# Mutating a nanobody against a DUF1033 protein

A tryptophan, the second of an adjacent pair in a helix, marks this site on a DUF1033 domain-containing protein from Staphylococcaceae. Other aromatic rings and many acidic side chains share the surface.

Target sequence: MYKIVTIRTDYEGWWLFDGWKDNIIKEIECHDYDEMVKQYQNLLEKYQTKFTNEVIGKHNIHAFYNNCDLSYCEDCEEDLQIFYSILILNDNSIYTPLPN

Starting nanobody: QVQLVESGGALVQPGGSLRLSCAASGFTISRSDTRWYRQAPGKEREWVAGILSRGGATSYEDSVEGRFTISRDDARNTVYLQMNSLKPEDTAVYYCAANVLSSGREFYLYWGQGTQVTVSS

Modelled complex:
């Protein structure tokens, strides 16, 4: 079973620090690979329209952000960039899509 | 002006080592998340390694973990990529990139111009 998840974090989503699943804001369940590929491409295209910036990192995870979307970290005493990252899970494990 | 300059790329034999440098100017590297990408001929640019400003946490692409080490020298305002046990598959142009917080409270991603690494016998 494939799931496509969107996480909202103050770091790029490929870091996967302990407890990262608490930051999931959206899940899409996909019954097979073909459905997953379609849903994933559609979601990427949607985010590419909504956000100014996109970076790709470990596991080919795409992270999206707008330059002024910041969160103040009182413990750090500095602003942190907010990222929206789209991940694919296969049976609860990180799935790495092939780049096109 | 914010600038990143990569250096250290060379031609090396398989099994060899190289250290790449990413020298930063116009901002403090230790306050930015920095990463290395590479691009082989005919391929898309791929993420290789990253180092966070907070706590210095590091992460690596699976095929380089155990062979490559990213590090930061705050006194020299420079990030390094130590590459050991090099393979022909590591042949690429290597780029560093950093997210820099501007005085206008916006982060911008800046890229270096790249340095060529060639692993061939």
């Amino acid at each position: 079973m494939y799931k496509i998840v969107t996480i909202r974090t103050d770091y790029e989503g490929w870091w996967l620090f302990d407890g990262w699943k608490d930051n999931i804001i959206k899940e899409i369940e996909c019954h097979d690979y073909d459905e997953m590929v379609k849903q994933y491409q559609n979601l990427l295209e949607k985010y590419q329209t909504k956000f100014t910036n996109e970076v790709i990192g470990k596991h080919n995870i795409h992270a999206f952000y707008n330059n002024c979307d910041l969160s103040y970290c009182e413990d750090c005493e500095e602003d942190l960039q907010i990222f929206y990252s789209i991940l694919i899970l296969n049976d609860n494990s990180i799935y790495t899509p092939l780049p096109n | 002006q914010v600038q990143l300059v990569e250096s250290g790329g060379a031609l090396v034999q398989p099994g060899g080592s190289l250290r790449l440098s990413c020298a930063a100017s116009g901002f403090t590297i230790s306050r930015s998340d920095t990463r290395w990408y590479r691009q082989a001929p005919g391929k898309e640019r791929e993420w290789v390694a990253g180092i966070l400003s907070r706590g210095g946490a590091t992460s690596y692409e699976d095929s380089v973990e155990g062979r490559f080490t990213i590090s930061r020298d705050d006194a020299r305002n420079t990030v390094y990529l130590q590459m050991n046990s090099l393979k022909p598959e590591d042949t690429a142009v290597y780029y560093c990139a950093a997210n820099v917080l501007s005085s206008g409270r916006e982060f911008y991603l800046y890229w270096g111009q790249g340095t060529q690494v060639t692993v061939s016998s």

All structures are computed, and each effect on binding reflects a prediction model's judgment of the interface rather than a measurement. Every round mutates the parent sequence, meaning the best design so far. Residues are numbered sequentially along each chain.

Round 1. F107L renders the binder less potent in predicted binding. In CDR3, Phe107 hydrogen-bonds through its backbone to the target's Asn67 and rests against its Leu70, Leu80 and Gln81. The leucine variant cannot be placed reliably, so its contacts are unknown, and it is dropped.

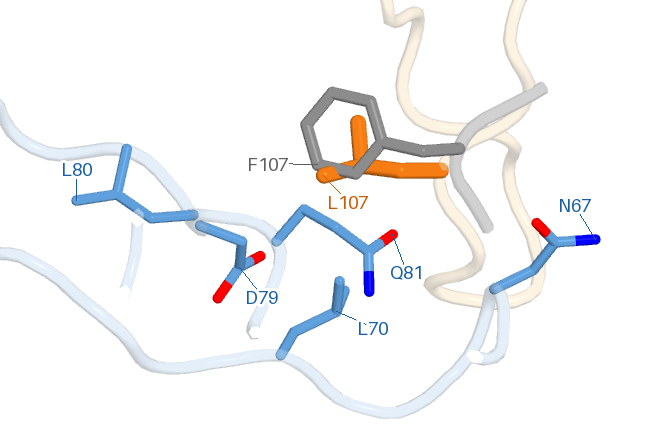
F107L near target Asn67, Leu70, Leu80 and Gln81, with the old side chain gray, the new one orange and the target's residues blue. Throughout, dashed lines are the polar contacts of just the one model drawn; the text follows the consensus of the predictions, so the two can differ.

Round 2. With L52F, the binder's modelled hold on the target tightens. Leu52 in CDR2 lies against the target's Trp15 and Phe17, and phenylalanine also reaches its Tyr11. The larger ring may fill this aromatic patch more fully, and it joins the parent sequence.

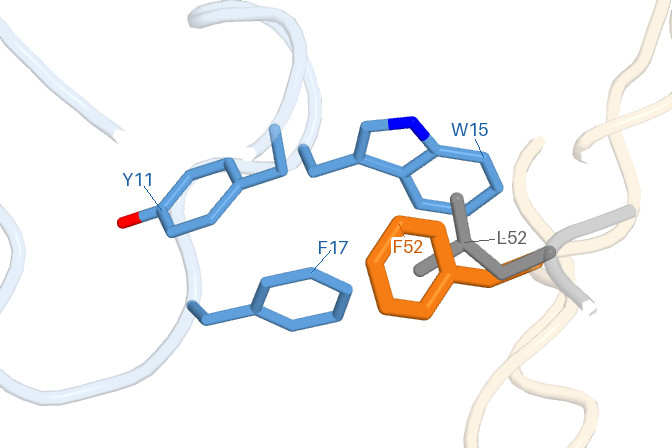
L52F beside target Tyr11, Trp15 and Phe17.

Round 3. For I51F+F52V, the computed effect on binding is strongly unfavorable. In CDR2, Ile51 only grazes target Trp15, while Phe52 spans the aromatic patch. No dependable complex emerges. Added bulk at 51 or the lost ring at 52 could be responsible, and neither mutation is kept.

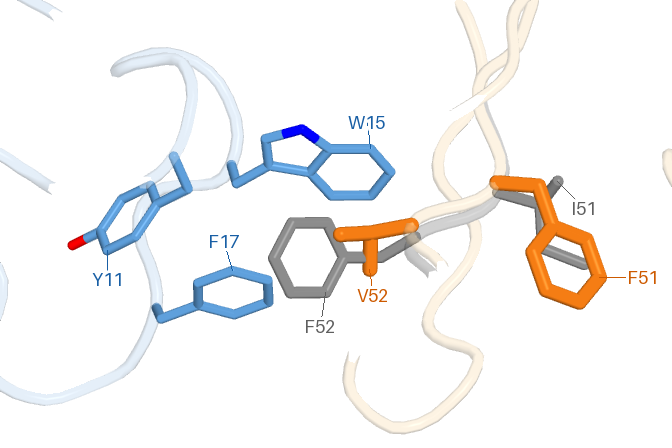
I51F+F52V beside target Tyr11, Trp15 and Phe17.

Round 4. Variant R35L is predicted to bind about as well as the parent sequence. This CDR1 position trades a salt bridge with target Glu12 for nonpolar contact with target Trp14, while binder Glu65 gains a salt bridge to target Lys58. The gains may offset the loss, and Arg35 stays.

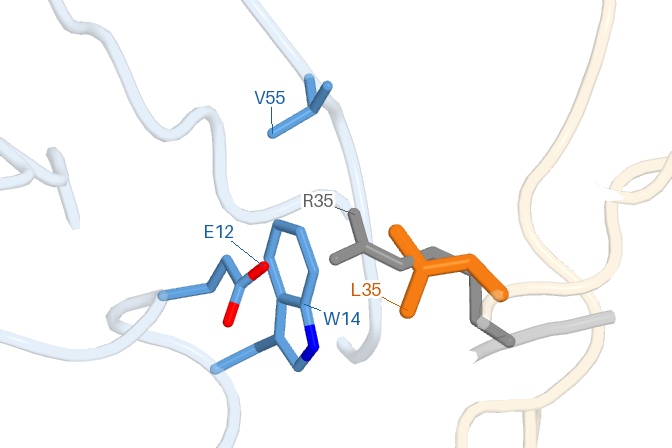
R35L with target Glu12, Trp14 and Val55.

Round 5. Versus the parent sequence, R54W is expected to be the weaker binder. Arg54 in CDR2 forms a salt bridge with target Asp10, hydrogen-bonds to its backbone and touches target Leu80. Tryptophan instead leans on the target's Cys76 and Glu78. A neutral ring seems a poor substitute for positive charge among these acids, so Arg54 remains.

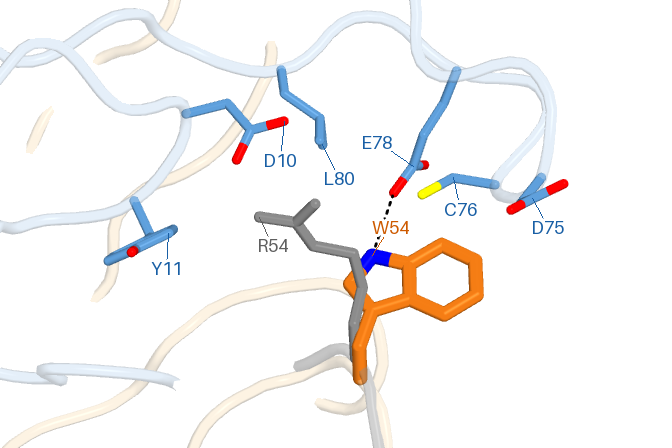
R54W among target Asp10, Cys76, Glu78 and Leu80.

Round 6. D33N+E106Y renders the binder far more potent in predicted binding. In CDR1, Asp33 holds a negative charge close to target Glu12, whereas neutral asparagine hydrogen-bonds to that glutamate and touches target Trp15. In CDR3, Glu106 contacts the target's Asn67 and Cys68, and tyrosine keeps only the former. Removing two acids plausibly suits this acidic site, even though binder Arg105 loses its salt bridge to target Asp79. Both mutations are carried forward.

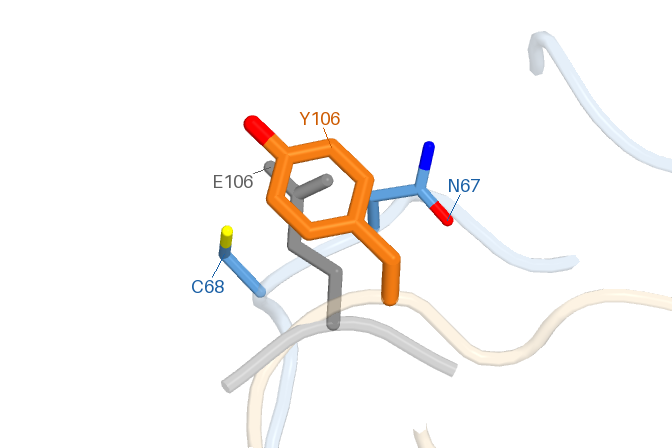
E106Y next to target Asn67 and Cys68.

Round 7. With Y106E, the computed hold on the target loosens greatly. Glutamate regains contact with target Cys68, and binder Arg105 pairs with target Asp79 again, so the local contacts do not explain the drop. Elsewhere, binder Ser59 loses a hydrogen bond to target Lys58. Because Asn33 remains, this reversal isolates a large preference for tyrosine over glutamate, perhaps through charge. Tyr106 stays.

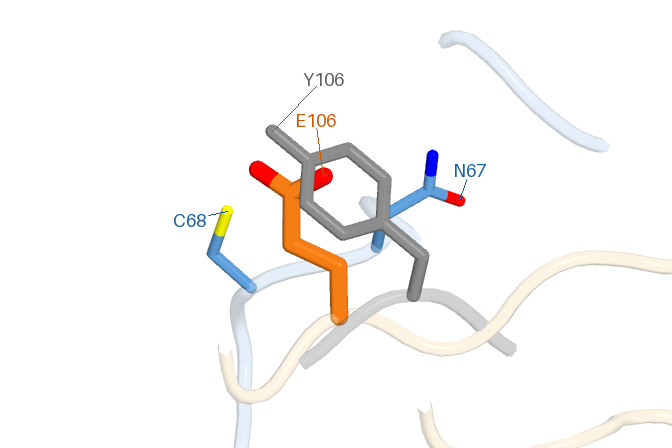
Y106E next to target Asn67 and Cys68.

Round 8. For F52L+Y106P, the predicted effect on binding is strongly unfavorable. Leu52 meets the same aromatic residues as Phe52, and Pro106 still touches target Asn67. However, the binder shifts, and its Asn33 exchanges a hydrogen bond with target Glu12 for one with the backbone of target Asp10. Proline may restrict the shape of CDR3, though its effect is not isolated. The pair is discarded.

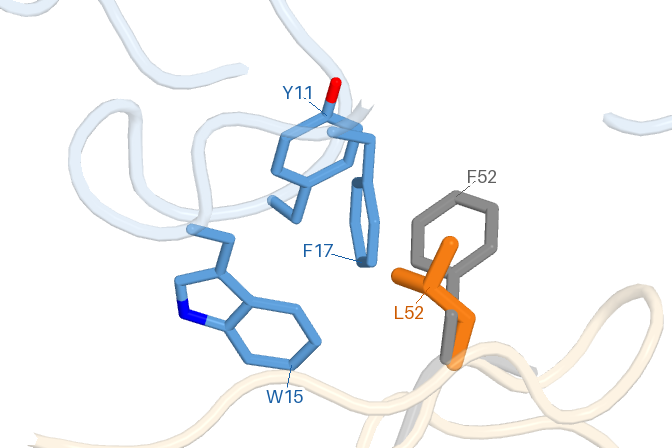
F52L with target Tyr11, Trp15 and Phe17, the old binder overlaid on the new pose.

Round 9. Variant R105K+F107V behaves as a compromised binder in the prediction. In CDR3, Arg105 shares a backbone hydrogen bond with target Cys68, which lysine hardly reaches. Phe107 lies against the target's Tyr65, Gln81 and Phe83. Valine retains only Gln81 of these, and its backbone bonds to target Asn67 instead of Tyr65. Reduced packing may explain the loss, and the parent sequence stands.

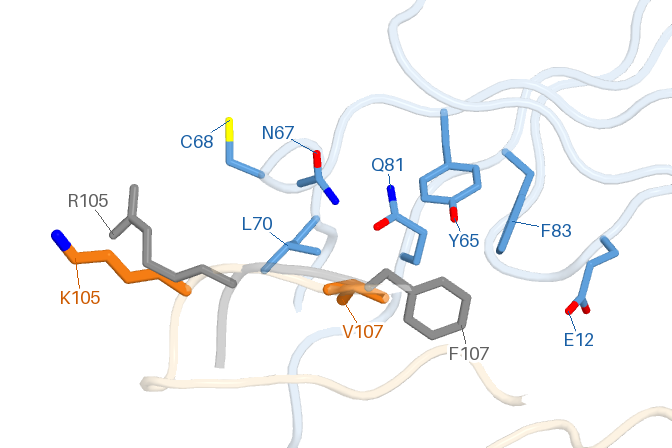
R105K+F107V among target Tyr65, Asn67, Cys68, Gln81 and Phe83.

Round 10. Versus the parent sequence, F52L+F107L is predicted to be the stronger binder. Leu52 keeps the aromatic patch as the binder repositions. Leu107 leaves the target's Tyr65 and Phe83 for its Leu70 and Leu80, retains Gln81 and makes backbone hydrogen bonds to Asn67. Binder Arg31 switches its salt bridge from target Glu78 to Glu77, and binder Asn33 turns from target Glu12 to the Asp10 backbone. Leucine fares worse than phenylalanine at these positions in rounds 1 and 2, so its value appears to depend on the surrounding sequence. Both mutations are kept.

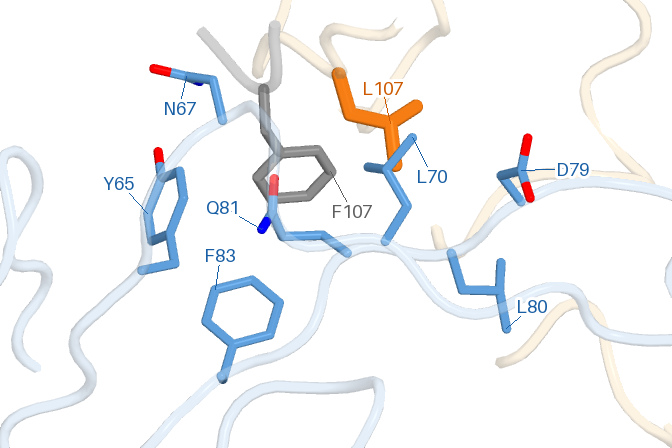
F107L among target Tyr65, Asn67, Leu70, Leu80, Gln81 and Phe83.

Round 11. Y106S+L107Y renders the binder much less potent in modelled binding. Tyr106 rests on the target's Asn67 and Cys68, which the small serine scarcely meets. Tyr107 loses target Leu80 and part of the hydrogen bonding to Asn67. Either change could unseat CDR3, and neither is adopted.

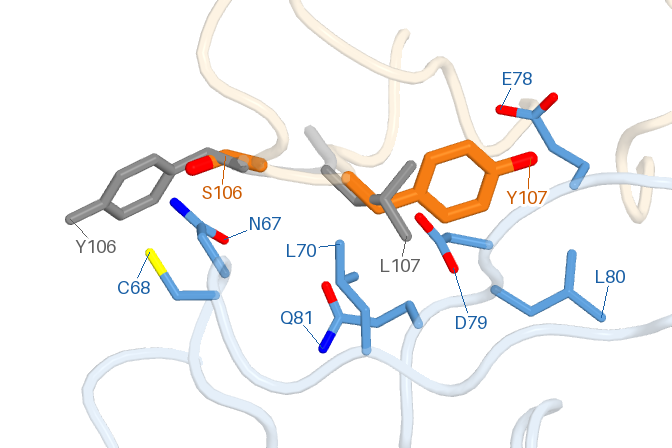
Y106S+L107Y near target Asn67, Cys68, Leu70, Leu80 and Gln81.

Round 12. With A57Q, the predicted hold on the target is essentially unchanged. Both side chains at this CDR2 position touch target Phe17, and glutamine's longer polar arm finds no new partner. Ala57 stays.

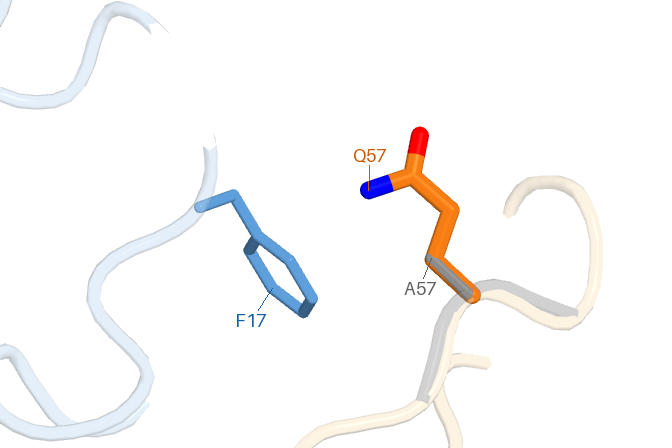
A57Q beside target Phe17.

Round 13. For S53R+S59Y, the computed effect on binding is highly unfavorable. In CDR2, Ser53 touches target Cys76, while Ser59 sits against the target's Trp15 and Phe17 and hydrogen-bonds to the Trp15 backbone. The variant has no trustworthy placement. Its larger side chains may not fit, and both serines remain.

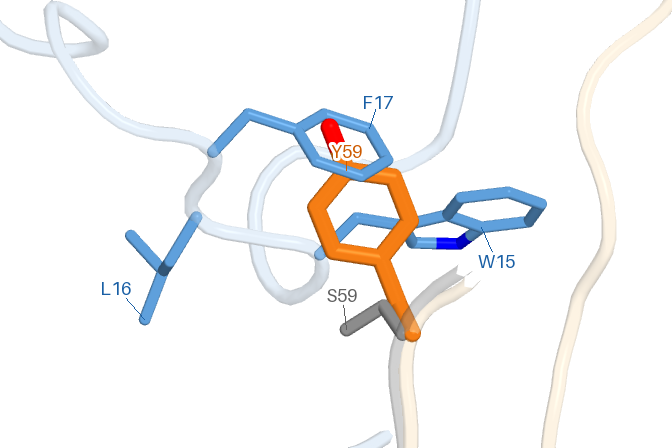
S59Y near target Trp15, Leu16 and Phe17, the variant overlaid on the earlier design's pose.

Round 14. Variant R31N+R54Y is modelled as a severely compromised binder. Arg31 in CDR1 and Arg54 in CDR2 form salt bridges with the target's Glu77 and Asp10, respectively. Both bridges vanish, leaving Asn31 against target Glu78 and Tyr54 against target Asp75. Lost charge pairing is a likely cause, so the arginines stay.

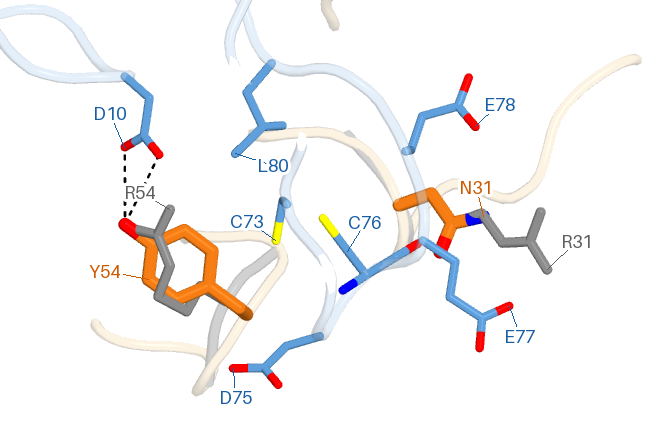
R31N+R54Y among target Asp10, Asp75, Glu77 and Glu78.

Round 15. Versus the parent sequence, R31K+L107F is expected to bind more weakly. Lys31 keeps the positive charge but misses the salt bridge to target Glu77. Phe107 preserves leucine's contacts and adds target Asp79, while binder Tyr108 loses touch with target Asn67. Either loss might contribute, and the pair is set aside.

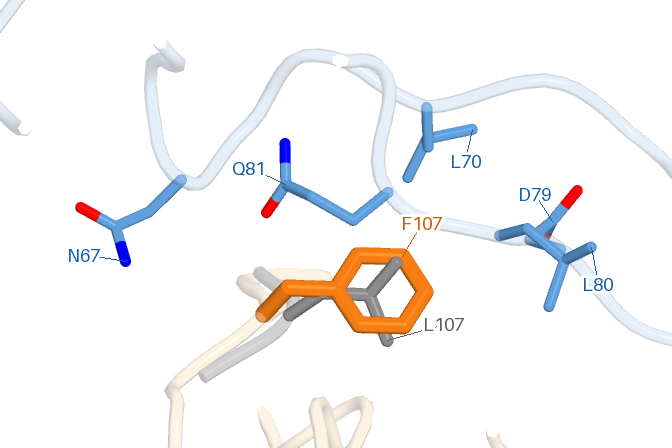
L107F near target Asn67, Leu70, Asp79, Leu80 and Gln81.

Round 16. G50Y+I51T renders the binder far less potent in computed binding. Gly50 and Ile51 in CDR2 only brush target Trp15, and the variant's binding geometry is uncertain. A ring replacing glycine could crowd the interface, or threonine could weaken the nanobody's own packing. Neither is kept.

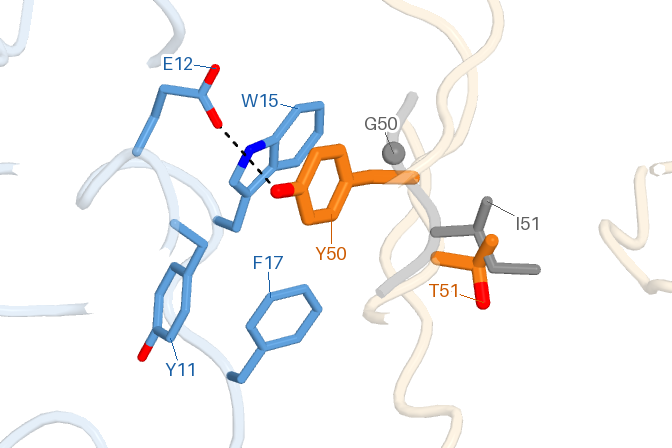
G50Y+I51T beside target Tyr11, Glu12, Trp15 and Phe17.

Round 17. With N33F, the predicted hold on the target loosens sharply. Asn33 in CDR1 hydrogen-bonds to the backbone of target Asp10. Phenylalanine is bulkier and lacks a polar side chain, but without a reliable complex these are only possible explanations. Asn33 remains.

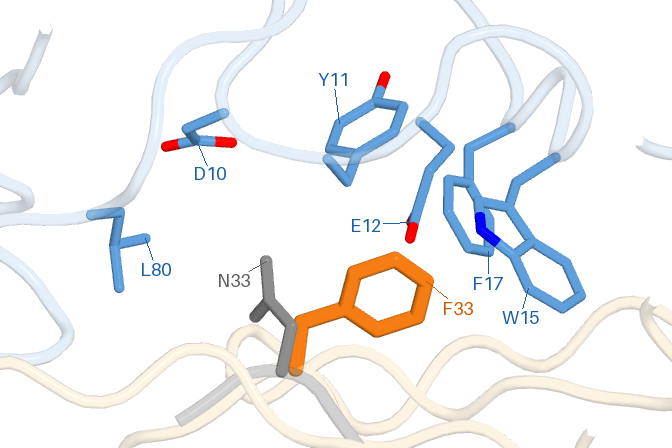
N33F among target Asp10, Tyr11, Glu12 and Trp15.

The best design comes from round 10 and carries D33N+E106Y+F107L, with position 52 back at its original leucine. It is predicted to bind far better than the starting nanobody, and its interface is modelled with confidence.

Final sequence: QVQLVESGGALVQPGGSLRLSCAASGFTISRSNTRWYRQAPGKEREWVAGILSRGGATSYEDSVEGRFTISRDDARNTVYLQMNSLKPEDTAVYYCAANVLSSGRYLYLYWGQGTQVTVSS

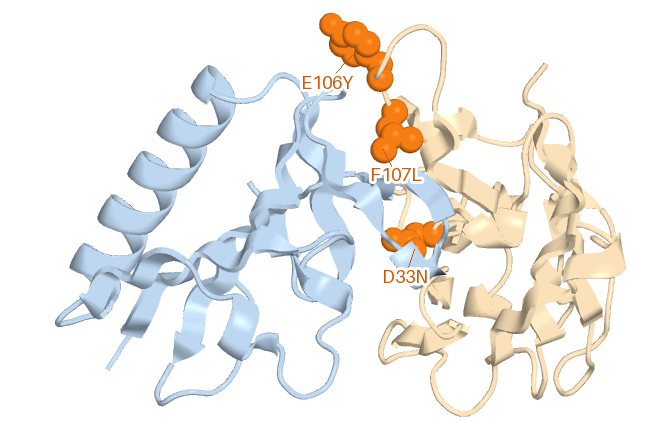
The final complex, with the target pale blue, the binder pale orange and the side chains changed by D33N+E106Y+F107L as orange spheres.

Against this target, the predictions favor a binder that complements the acids and covers the aromatic patch. The binder's Arg31, Arg35, Arg54 and Arg105 pair with the target's Glu77, Glu12, Asp10 and Asp79, respectively. The evidence is clearest for Arg54, while leucine serves about equally at 35. Around target Trp15, the binder supplies framework Trp47, a sizeable hydrophobic residue at 52 and a small, hydrogen-bonding Ser59. Binder position 33 appears to suit a compact, neutral, polar side chain, and 57 accepts alanine or glutamine.

In CDR3, the predictions favor tyrosine at 106 against the target's Asn67 and Cys68. Alongside Asn33, Leu52 and Tyr106, they favor leucine at 107 against the target's Leu70 and Leu80. They disfavor glutamate at 106, phenylalanine at 33 and tryptophan at 54. Less certainly, since these mutations come in pairs, they argue against replacing Arg31, placing proline or serine at 106, and adding bulk at 50, 51, 53 or 59.